Biochemist: How does the starting nanobody sit on its target, a bacterial polymerase nucleotidyl transferase domain-containing protein?

Target: MVKKTINKKVLNQILHFSNLLKEEGISYDKLILFGSFAKGTNHKYSDIDLCVVSKIFDKDYQGWFDRLWRIKSKEDIDINPMPFTPDDLTNKYYTLASEIRKTGIVIQ

Starting nanobody: QVQLVESGGGVVQPGRSLRLSCAASGFTGTIYLMGWYRQAPGKQRELVASILISDSSINYADSVKGRFTISRDNSKNTMYLQMNSLKPEDTAVYYCATLVLTDDWLTQYWGQGTQVTVSS

Here is the predicted structure of the unmutated complex.
């Protein structure tokens, strides 16, 4: 049984980013931490990989990607936001989705 | 030491119901999020349902919405998953998981899992 431990500062950055999303009027179904922090292989300079799941990303994916990155940049947040639809997350042919399903930690 | 103990799994016919329980004990922090995950043969683990403790918001996988209900007994640190209208595709090992928050850390804990088998 593998125990995953995450510094509270990581949670605080995710919660801050989630508040910025709400201020921008961006609704989401859930937030999933993935990547090195979810796997426990993170180091001092690792970015926080965060999957943002929402049906709104179904149209104009690139526009939403750009908007999420602009939001994180306004506050110097160390988060790499990745927009996913619920369908993207279940797509067995999408390698990143498979990683998120396997190792991701649902934060919200 | 932290313990998550699942119970309530079993073998049932399609259309029947099961109720899973997860009792959490031995932790020194505050439960932040509790959830049920499942892993079917040949598939990766997936979130079934979760409850965020601070505001009681609940998330369900699309595949179980309307059939499964997550709930919590605050007084006993026990979480439940009511599974109605069970289908063969619900066959999986079901895991309880929690996120526990201390002053400096957020830690994820897992139970051992309980088998649910839906077959005619």
């Amino acid at each position: 049984m593998v125990k995953k431990t995450i510094n509270k500062k990581v949670l605080n950055q995710i919660l801050h980013f989630s508040n910025l999303l709400k201020e921008e009027g961006i609704s989401y179904d859930k937030l999933i931490l993935f990547g090195s922090f979810a796997k426990g292989t993170n180091h001092k300079y690792s970015d926080i990989d965060l999957c943002v799941v929402s049906k709104i990303f179904d149209k104009d994916y690139q526009g939403w990607f750009d908007r999420l990155w602009r939001i994180k940049s306004k506050e110097d947040i160390d988060i790499n936001p990745m927009p996913f639809t619920p369908d993207d997350l279940t797509n067995k042919y999408y390698t990143l989705a498979s990683e998120i399903r396997k190792t991701g930690i649902v934060i919200q | 030491q932290v313990q998550l103990v699942e119970s309530g799994g079993g073998v049932v016919q399609p259309g029947r119901s099961l109720r899973l329980s997860c009792a959490a004990s031995g932790f020194t922090g505050t439960i932040y999020l509790m959830g049920w995950y499942r892993q079917a043969p040949g598939k990766q683990r997936e979130l079934v349902a979760s409850i965020l403790i601070s505001d009681s918001s609940i998330n369900y996988a699309d595949s179980v919405k309307g059939r499964f209900t997550i709930s919590r007994d605050n007084s006993k640190n026990t979480m439940y998953l009511q599974m109605n209208s069970l289908k063969p595709e619900d066959t999986a090992v079901y895991y309880c998981a929690t996120l526990v928050l201390t002053d400096d850390w957020l830690t994820q804990y897992w139970g051992q899992g309980t088998q649910v088998t839906v077959s005619s």

Structural biologist: Its CDR3 loop runs along the target's N-terminal strand, making backbone hydrogen bonds to target Lys4, Ile6 and Lys8. CDR1, CDR2 and the framework help cover the target's C-terminal strand. All structures and outcomes here are computed, with no measured affinities behind them. Each variant is built on and compared with the best design so far, the incumbent.

Biochemist: Binder Asp103 grazes target Lys8, while binder Leu106 pairs with the backbone of target Ile6 and touches Leu11. Would D103Y+L106F make a stronger or weaker binder?

Structural biologist: Far weaker, by prediction. No reliable pose emerges, so contacts cannot show which mutation is responsible.

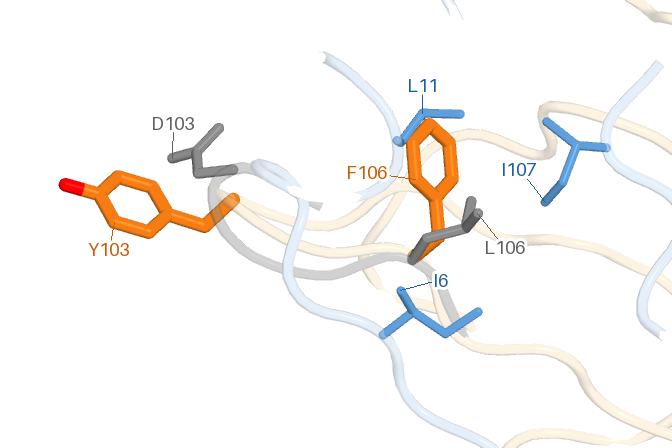
D103Y+L106F overlaid on the incumbent's pose, with old side chains gray, new ones orange, and target Ile6, Leu11 and Ile107 blue. Only one of the repeated predictions is pictured each time, with dashes for its possible hydrogen bonds; some don't hold up in repeat predictions, and the text doesn't count them.

Biochemist: Binder Leu101 rests against target Lys8 and Leu11, and binder Tyr109 against target Lys3. True or false: L101Q+Y109L changes binding very little.

Structural biologist: False; predicted binding deteriorates sharply, and the nanobody's placement is uncertain. Making a hydrophobic contact polar could hurt, as could taking a ring away from the lysine.

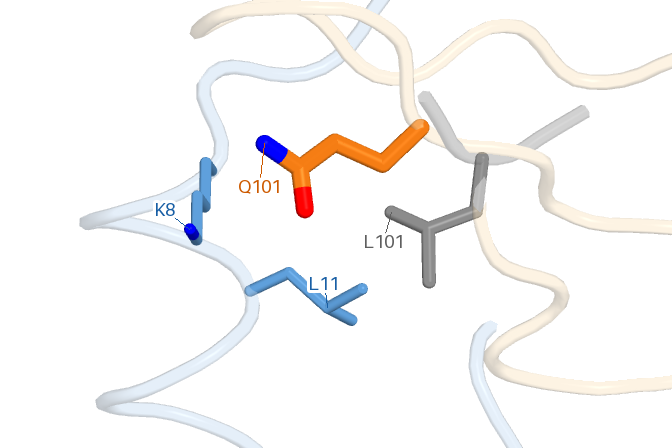
L101Q beside target Lys8 and Leu11.

Biochemist: Binder Tyr32 touches target Leu11 and Ile107, hydrogen-bonding to the latter's backbone. Does Y32W improve binding, or is it a liability?

Structural biologist: It improves predicted binding and is carried forward. Tryptophan keeps the hydrogen bond and lies against target Leu11 and Leu15. Its larger ring probably covers that hydrophobic helix surface better.

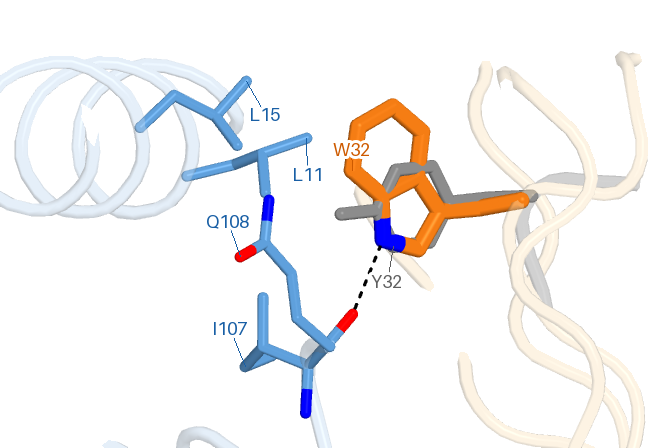
Y32W among target Leu11, Leu15, Ile107 and Gln108.

Biochemist: Binder Leu99 sits on target Ile105 and Ile107, and binder Leu106 meets target Ile6 and Leu11. Does L99V+L106F make the association less stable?

Structural biologist: Yes, much less stable in the prediction, with no dependable pose. Both variants containing L106F fare badly, suggesting the ring is too bulky, though neither isolates it.

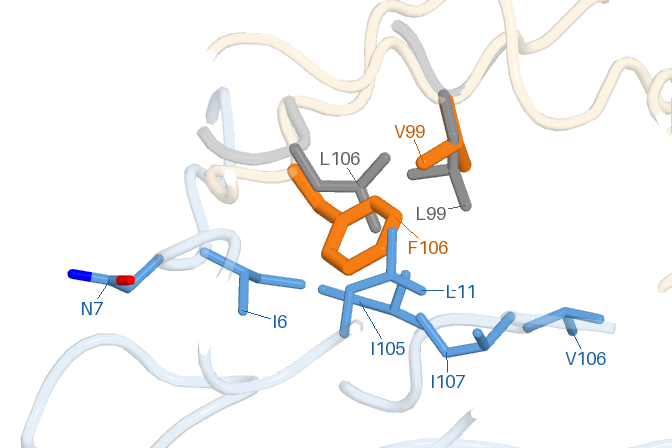
L99V+L106F overlaid on the incumbent's pose near target Ile6, Leu11, Ile105 and Ile107.

Biochemist: Binder Thr107 touches target Lys3 and hydrogen-bonds to Thr5. Is T107S stronger or weaker?

Structural biologist: Neither; predicted binding is comparable, so the incumbent stays. Serine keeps the hydrogen bond but loses the lysine contact, while binder Gln108 picks up target Ile105. The hydroxyl may matter more than the methyl.

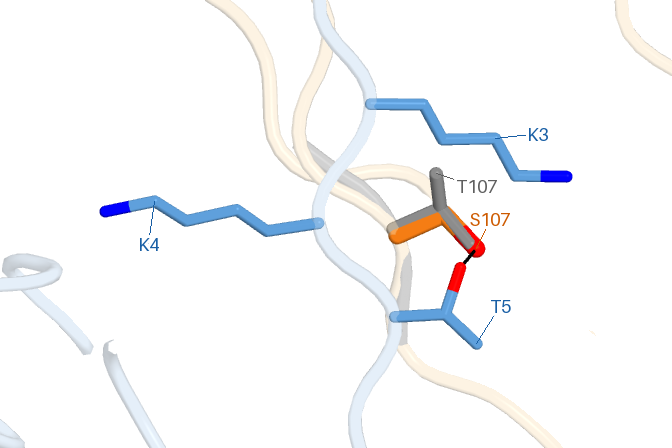
T107S alongside target Lys3, Lys4 and Thr5.

Biochemist: Binder Leu33 lies against target Val106 and Gln108. True or false: L33G makes little difference.

Structural biologist: False; computed binding falls steeply, and no trustworthy pose remains. Glycine removes the side chain and loosens the backbone, and either could unsettle CDR1.

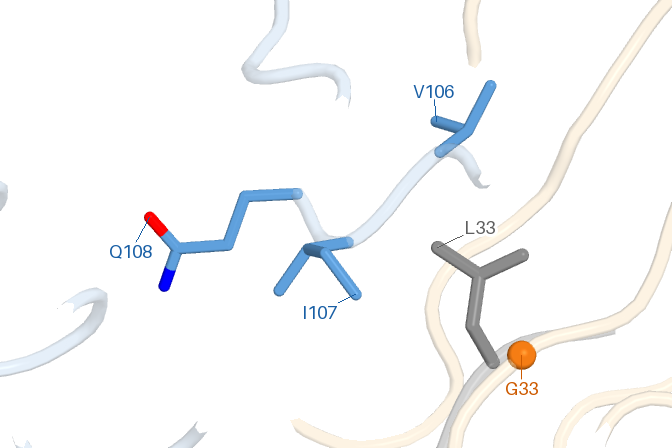
L33G opposite target Val106, Ile107 and Gln108.

Biochemist: Binder Asn59 hydrogen-bonds to the backbone of target Asp29. Is N59E an improvement or a liability?

Structural biologist: A large predicted liability. Glutamate loses that bond and puts a negative charge near the aspartate, so repulsion probably adds to the cost.

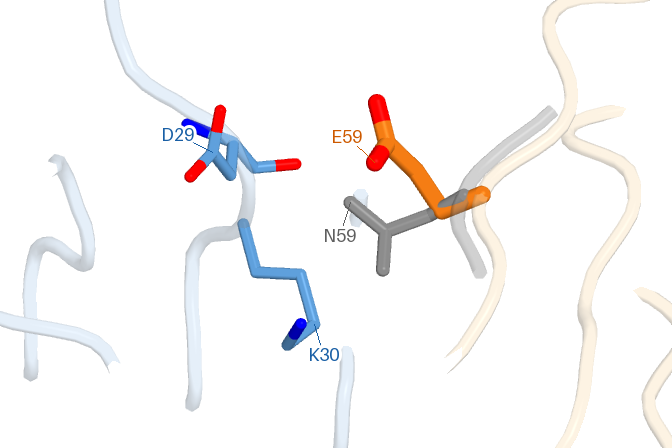
N59E near target Asp29 and Lys30.

Biochemist: Binder Thr102 only brushes target Lys8. Does T102D destabilize the association?

Structural biologist: No, modelled stability is about the same, and the incumbent stays. The aspartate finds no lasting partner, which may explain the indifference, although binder Asn59 gains a hydrogen bond to target Lys30.

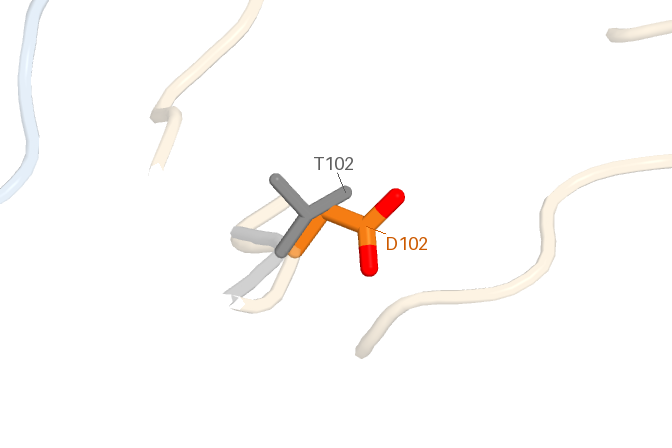
T102D, with no target residue close enough to draw.

Biochemist: Binder Leu33 and Leu99 together cover the target strand from Ile105 to Gln108. Would L33V+L99G bind more strongly or more weakly?

Structural biologist: Far more weakly, the prediction says, without a convincing pose. Shortening both leucines plausibly strips too much hydrophobic cover from that strand.

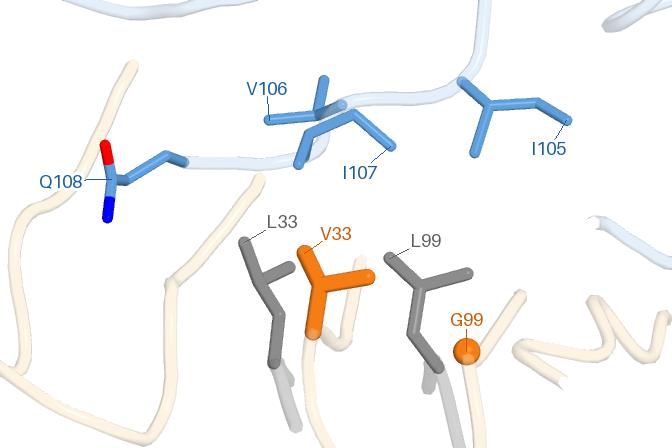
L33V+L99G facing target Ile105, Val106, Ile107 and Gln108.

Biochemist: Binder Trp105 spans target Thr5, Ile6 and Asn7. True or false: W105E changes binding very little.

Structural biologist: False; predicted binding deteriorates. Glutamate touches only target Thr5, and a new contact between binder Trp110 and target Val2 apparently cannot make up for the missing ring.

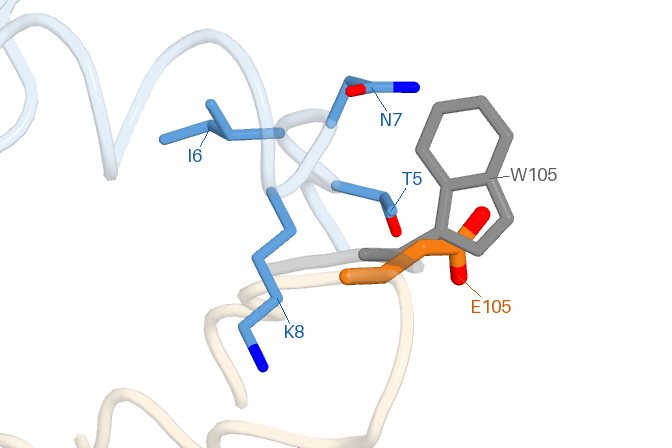
W105E beside target Thr5, Ile6, Asn7 and Lys8.

Biochemist: Next to that tryptophan, binder Asp104 bonds backbone to backbone with target Lys8. Does D104E+W105Y help or hurt?

Structural biologist: It helps predicted binding and becomes the incumbent. Glutamate preserves the backbone bond, and tyrosine covers target Thr5 and Asn7. A ring seems to suit this spot, but the contacts neither explain the gain nor assign it to one mutation.

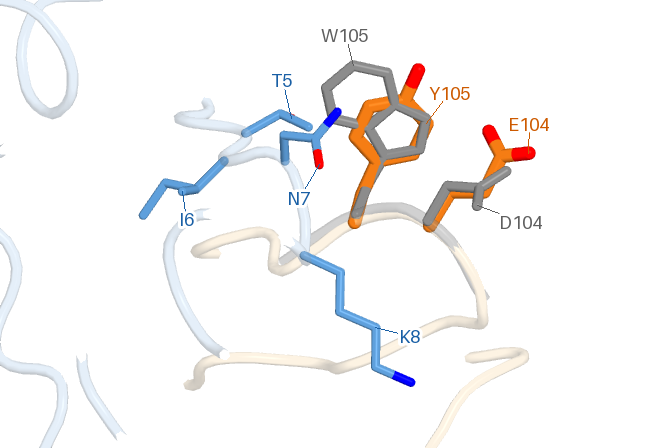
D104E+W105Y along target Thr5, Ile6, Asn7 and Lys8.

Biochemist: In this incumbent, binder Leu33 touches target Gln108. Does L33F make the association less stable?

Structural biologist: Yes, it is predicted to be less stable, even though phenylalanine reaches both target Val106 and Gln108. The contacts give no clear reason; perhaps the rigid ring fits less comfortably than leucine.

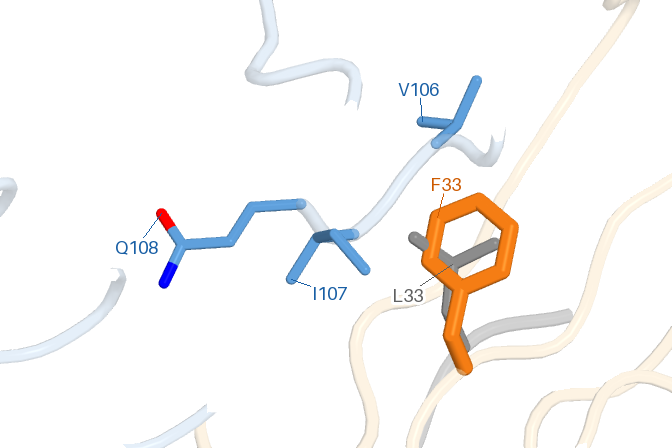
L33F against target Val106, Ile107 and Gln108.

Biochemist: Binder Ile53 and Val100 have no persistent contact with the target. Would you call I53A+V100I stronger or weaker?

Structural biologist: Stronger, as computed, and both mutations are carried forward. Neither new residue engages the target steadily, and binder Gln44 loses its packing against target Arg101. An effect on loop shape is possible, but the contacts do not explain the result.

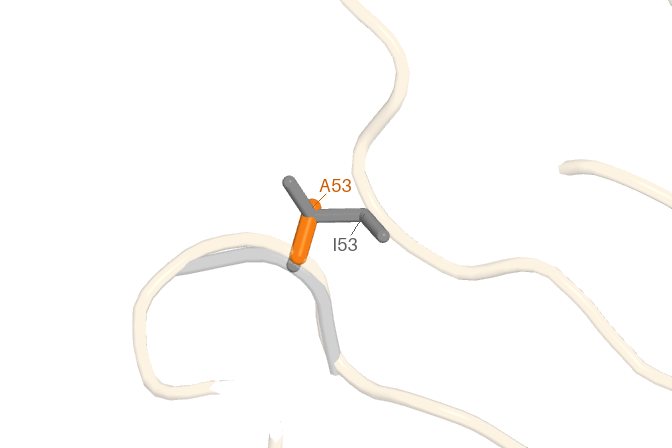
I53A, with no target residue near enough to show.

Biochemist: Binder Leu33 meets target Gln108, and binder Asn59 hydrogen-bonds to target Asp29 and Lys30. True or false: L33V+N59D has little effect.

Structural biologist: False; predicted binding deteriorates greatly. Valine only skims target Val106 and Ile107, and binder Leu106 loses its packing against target Ile6. Aspartate forms a salt bridge with target Lys30 but, lacking asparagine's donor group, gives up the backbone bond. Those losses seem to outweigh the charge pair.

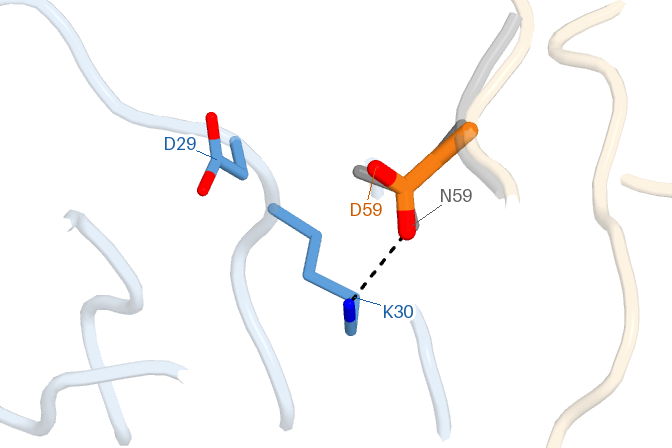
N59D next to target Asp29 and Lys30.

Biochemist: Binder Thr107 and Tyr109 both touch target Lys3, and the threonine bonds to target Thr5. Does T107K+Y109E improve binding, or is it a liability?

Structural biologist: A severe liability in the prediction. Glutamate forms a salt bridge with target Lys3, but the new lysine hardly engages the strand, and binder Leu47 loses target Lys30. Replacing a bonded hydroxyl with a positive charge near target lysines may be the cost.

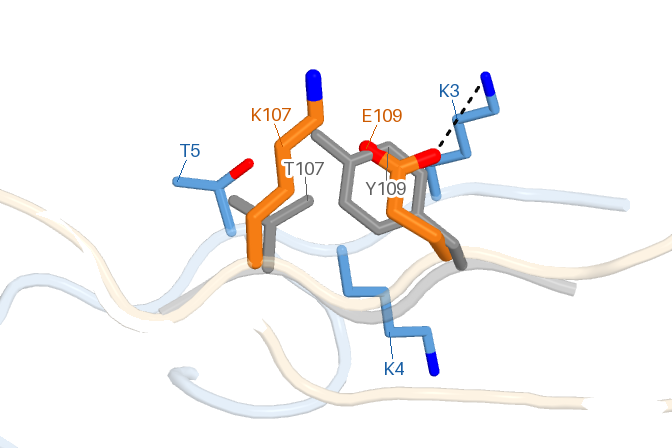
T107K+Y109E beside target Lys3, Lys4 and Thr5.

Biochemist: Binder Leu101 contacts target Lys8 and Leu11, while binder Gln108 pairs with the backbone of target Lys4. Does L101I+Q108D destabilize the complex?

Structural biologist: Yes, expected stability drops a long way. Aspartate keeps the backbone bond, but isoleucine scarcely reaches target Leu11. Binder Asn59 loses its bond to target Lys30, and binder Leu106 its packing against target Ile6. Binder Gln44 regains packing against target Arg101, and binder Asp62 forms a salt bridge with target Lys55, but these apparently cannot offset a looser CDR3.

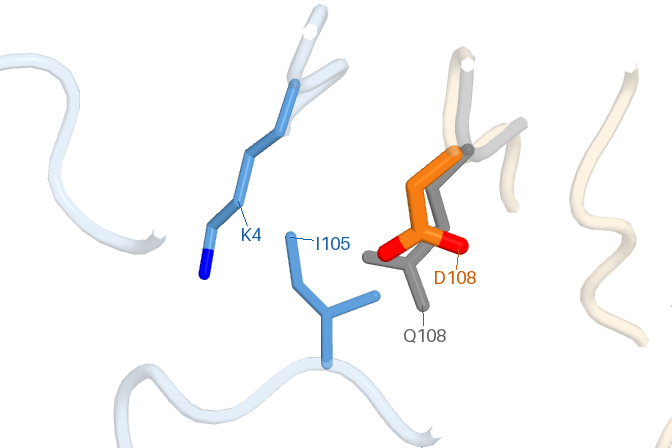
Q108D near target Lys4 and Ile105.

Biochemist: Binder Leu52 rests on target Gln108, and binder Thr107 meets target Lys3 and Thr5. Is L52I+T107S stronger or weaker?

Structural biologist: Weaker, by prediction. Isoleucine retains its contact, and serine keeps only the hydrogen bond. Binder Leu33 gains target Val106, while binder Tyr95 and Trp110 lose target Met1. T107S alone is neutral on an earlier incumbent, so suspicion falls on L52I or the combination.

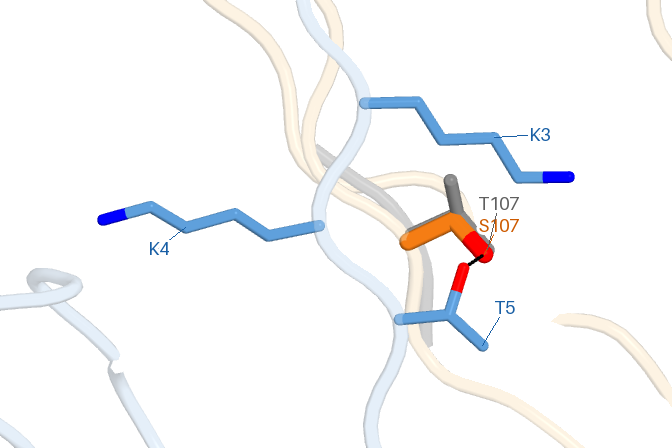
T107S by target Lys3, Lys4 and Thr5.

Biochemist: Which design ranks best overall?

Structural biologist: The one carrying Y32W+I53A+V100I+D104E+W105Y. It is predicted to bind far better than the start, with a confidently modelled interface.

Its sequence: QVQLVESGGGVVQPGRSLRLSCAASGFTGTIWLMGWYRQAPGKQRELVASILASDSSINYADSVKGRFTISRDNSKNTMYLQMNSLKPEDTAVYYCATLILTDEYLTQYWGQGTQVTVSS

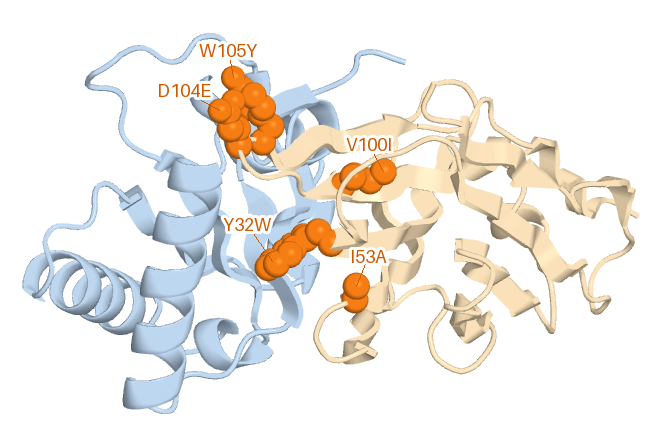
The final complex, with the target pale blue, the binder pale orange and side chains that differ from the start as orange spheres.

Biochemist: So what does this target want from a binder?

Structural biologist: The predictions favor a CDR3 that pairs with the target's N-terminal strand through the backbones of binder positions 104, 106 and 108. Between them, they favor an aromatic ring at 105 and a small hydroxyl side chain at 107, both facing target Thr5.

For the target's helix and C-terminal strand, they favor binder Trp32, the only gain isolated to one mutation, and keeping binder leucines at 33, 52, 99, 101 and 106. The case is clearest at 33, where both glycine and phenylalanine lose; the other leucines are judged only through paired mutations. Binder position 59 appears to want a neutral hydrogen-bond donor such as asparagine.

The predictions argue against reshaping those leucines, placing an acid beside target Asp29, or accepting a salt bridge at the expense of existing packing and hydrogen bonds.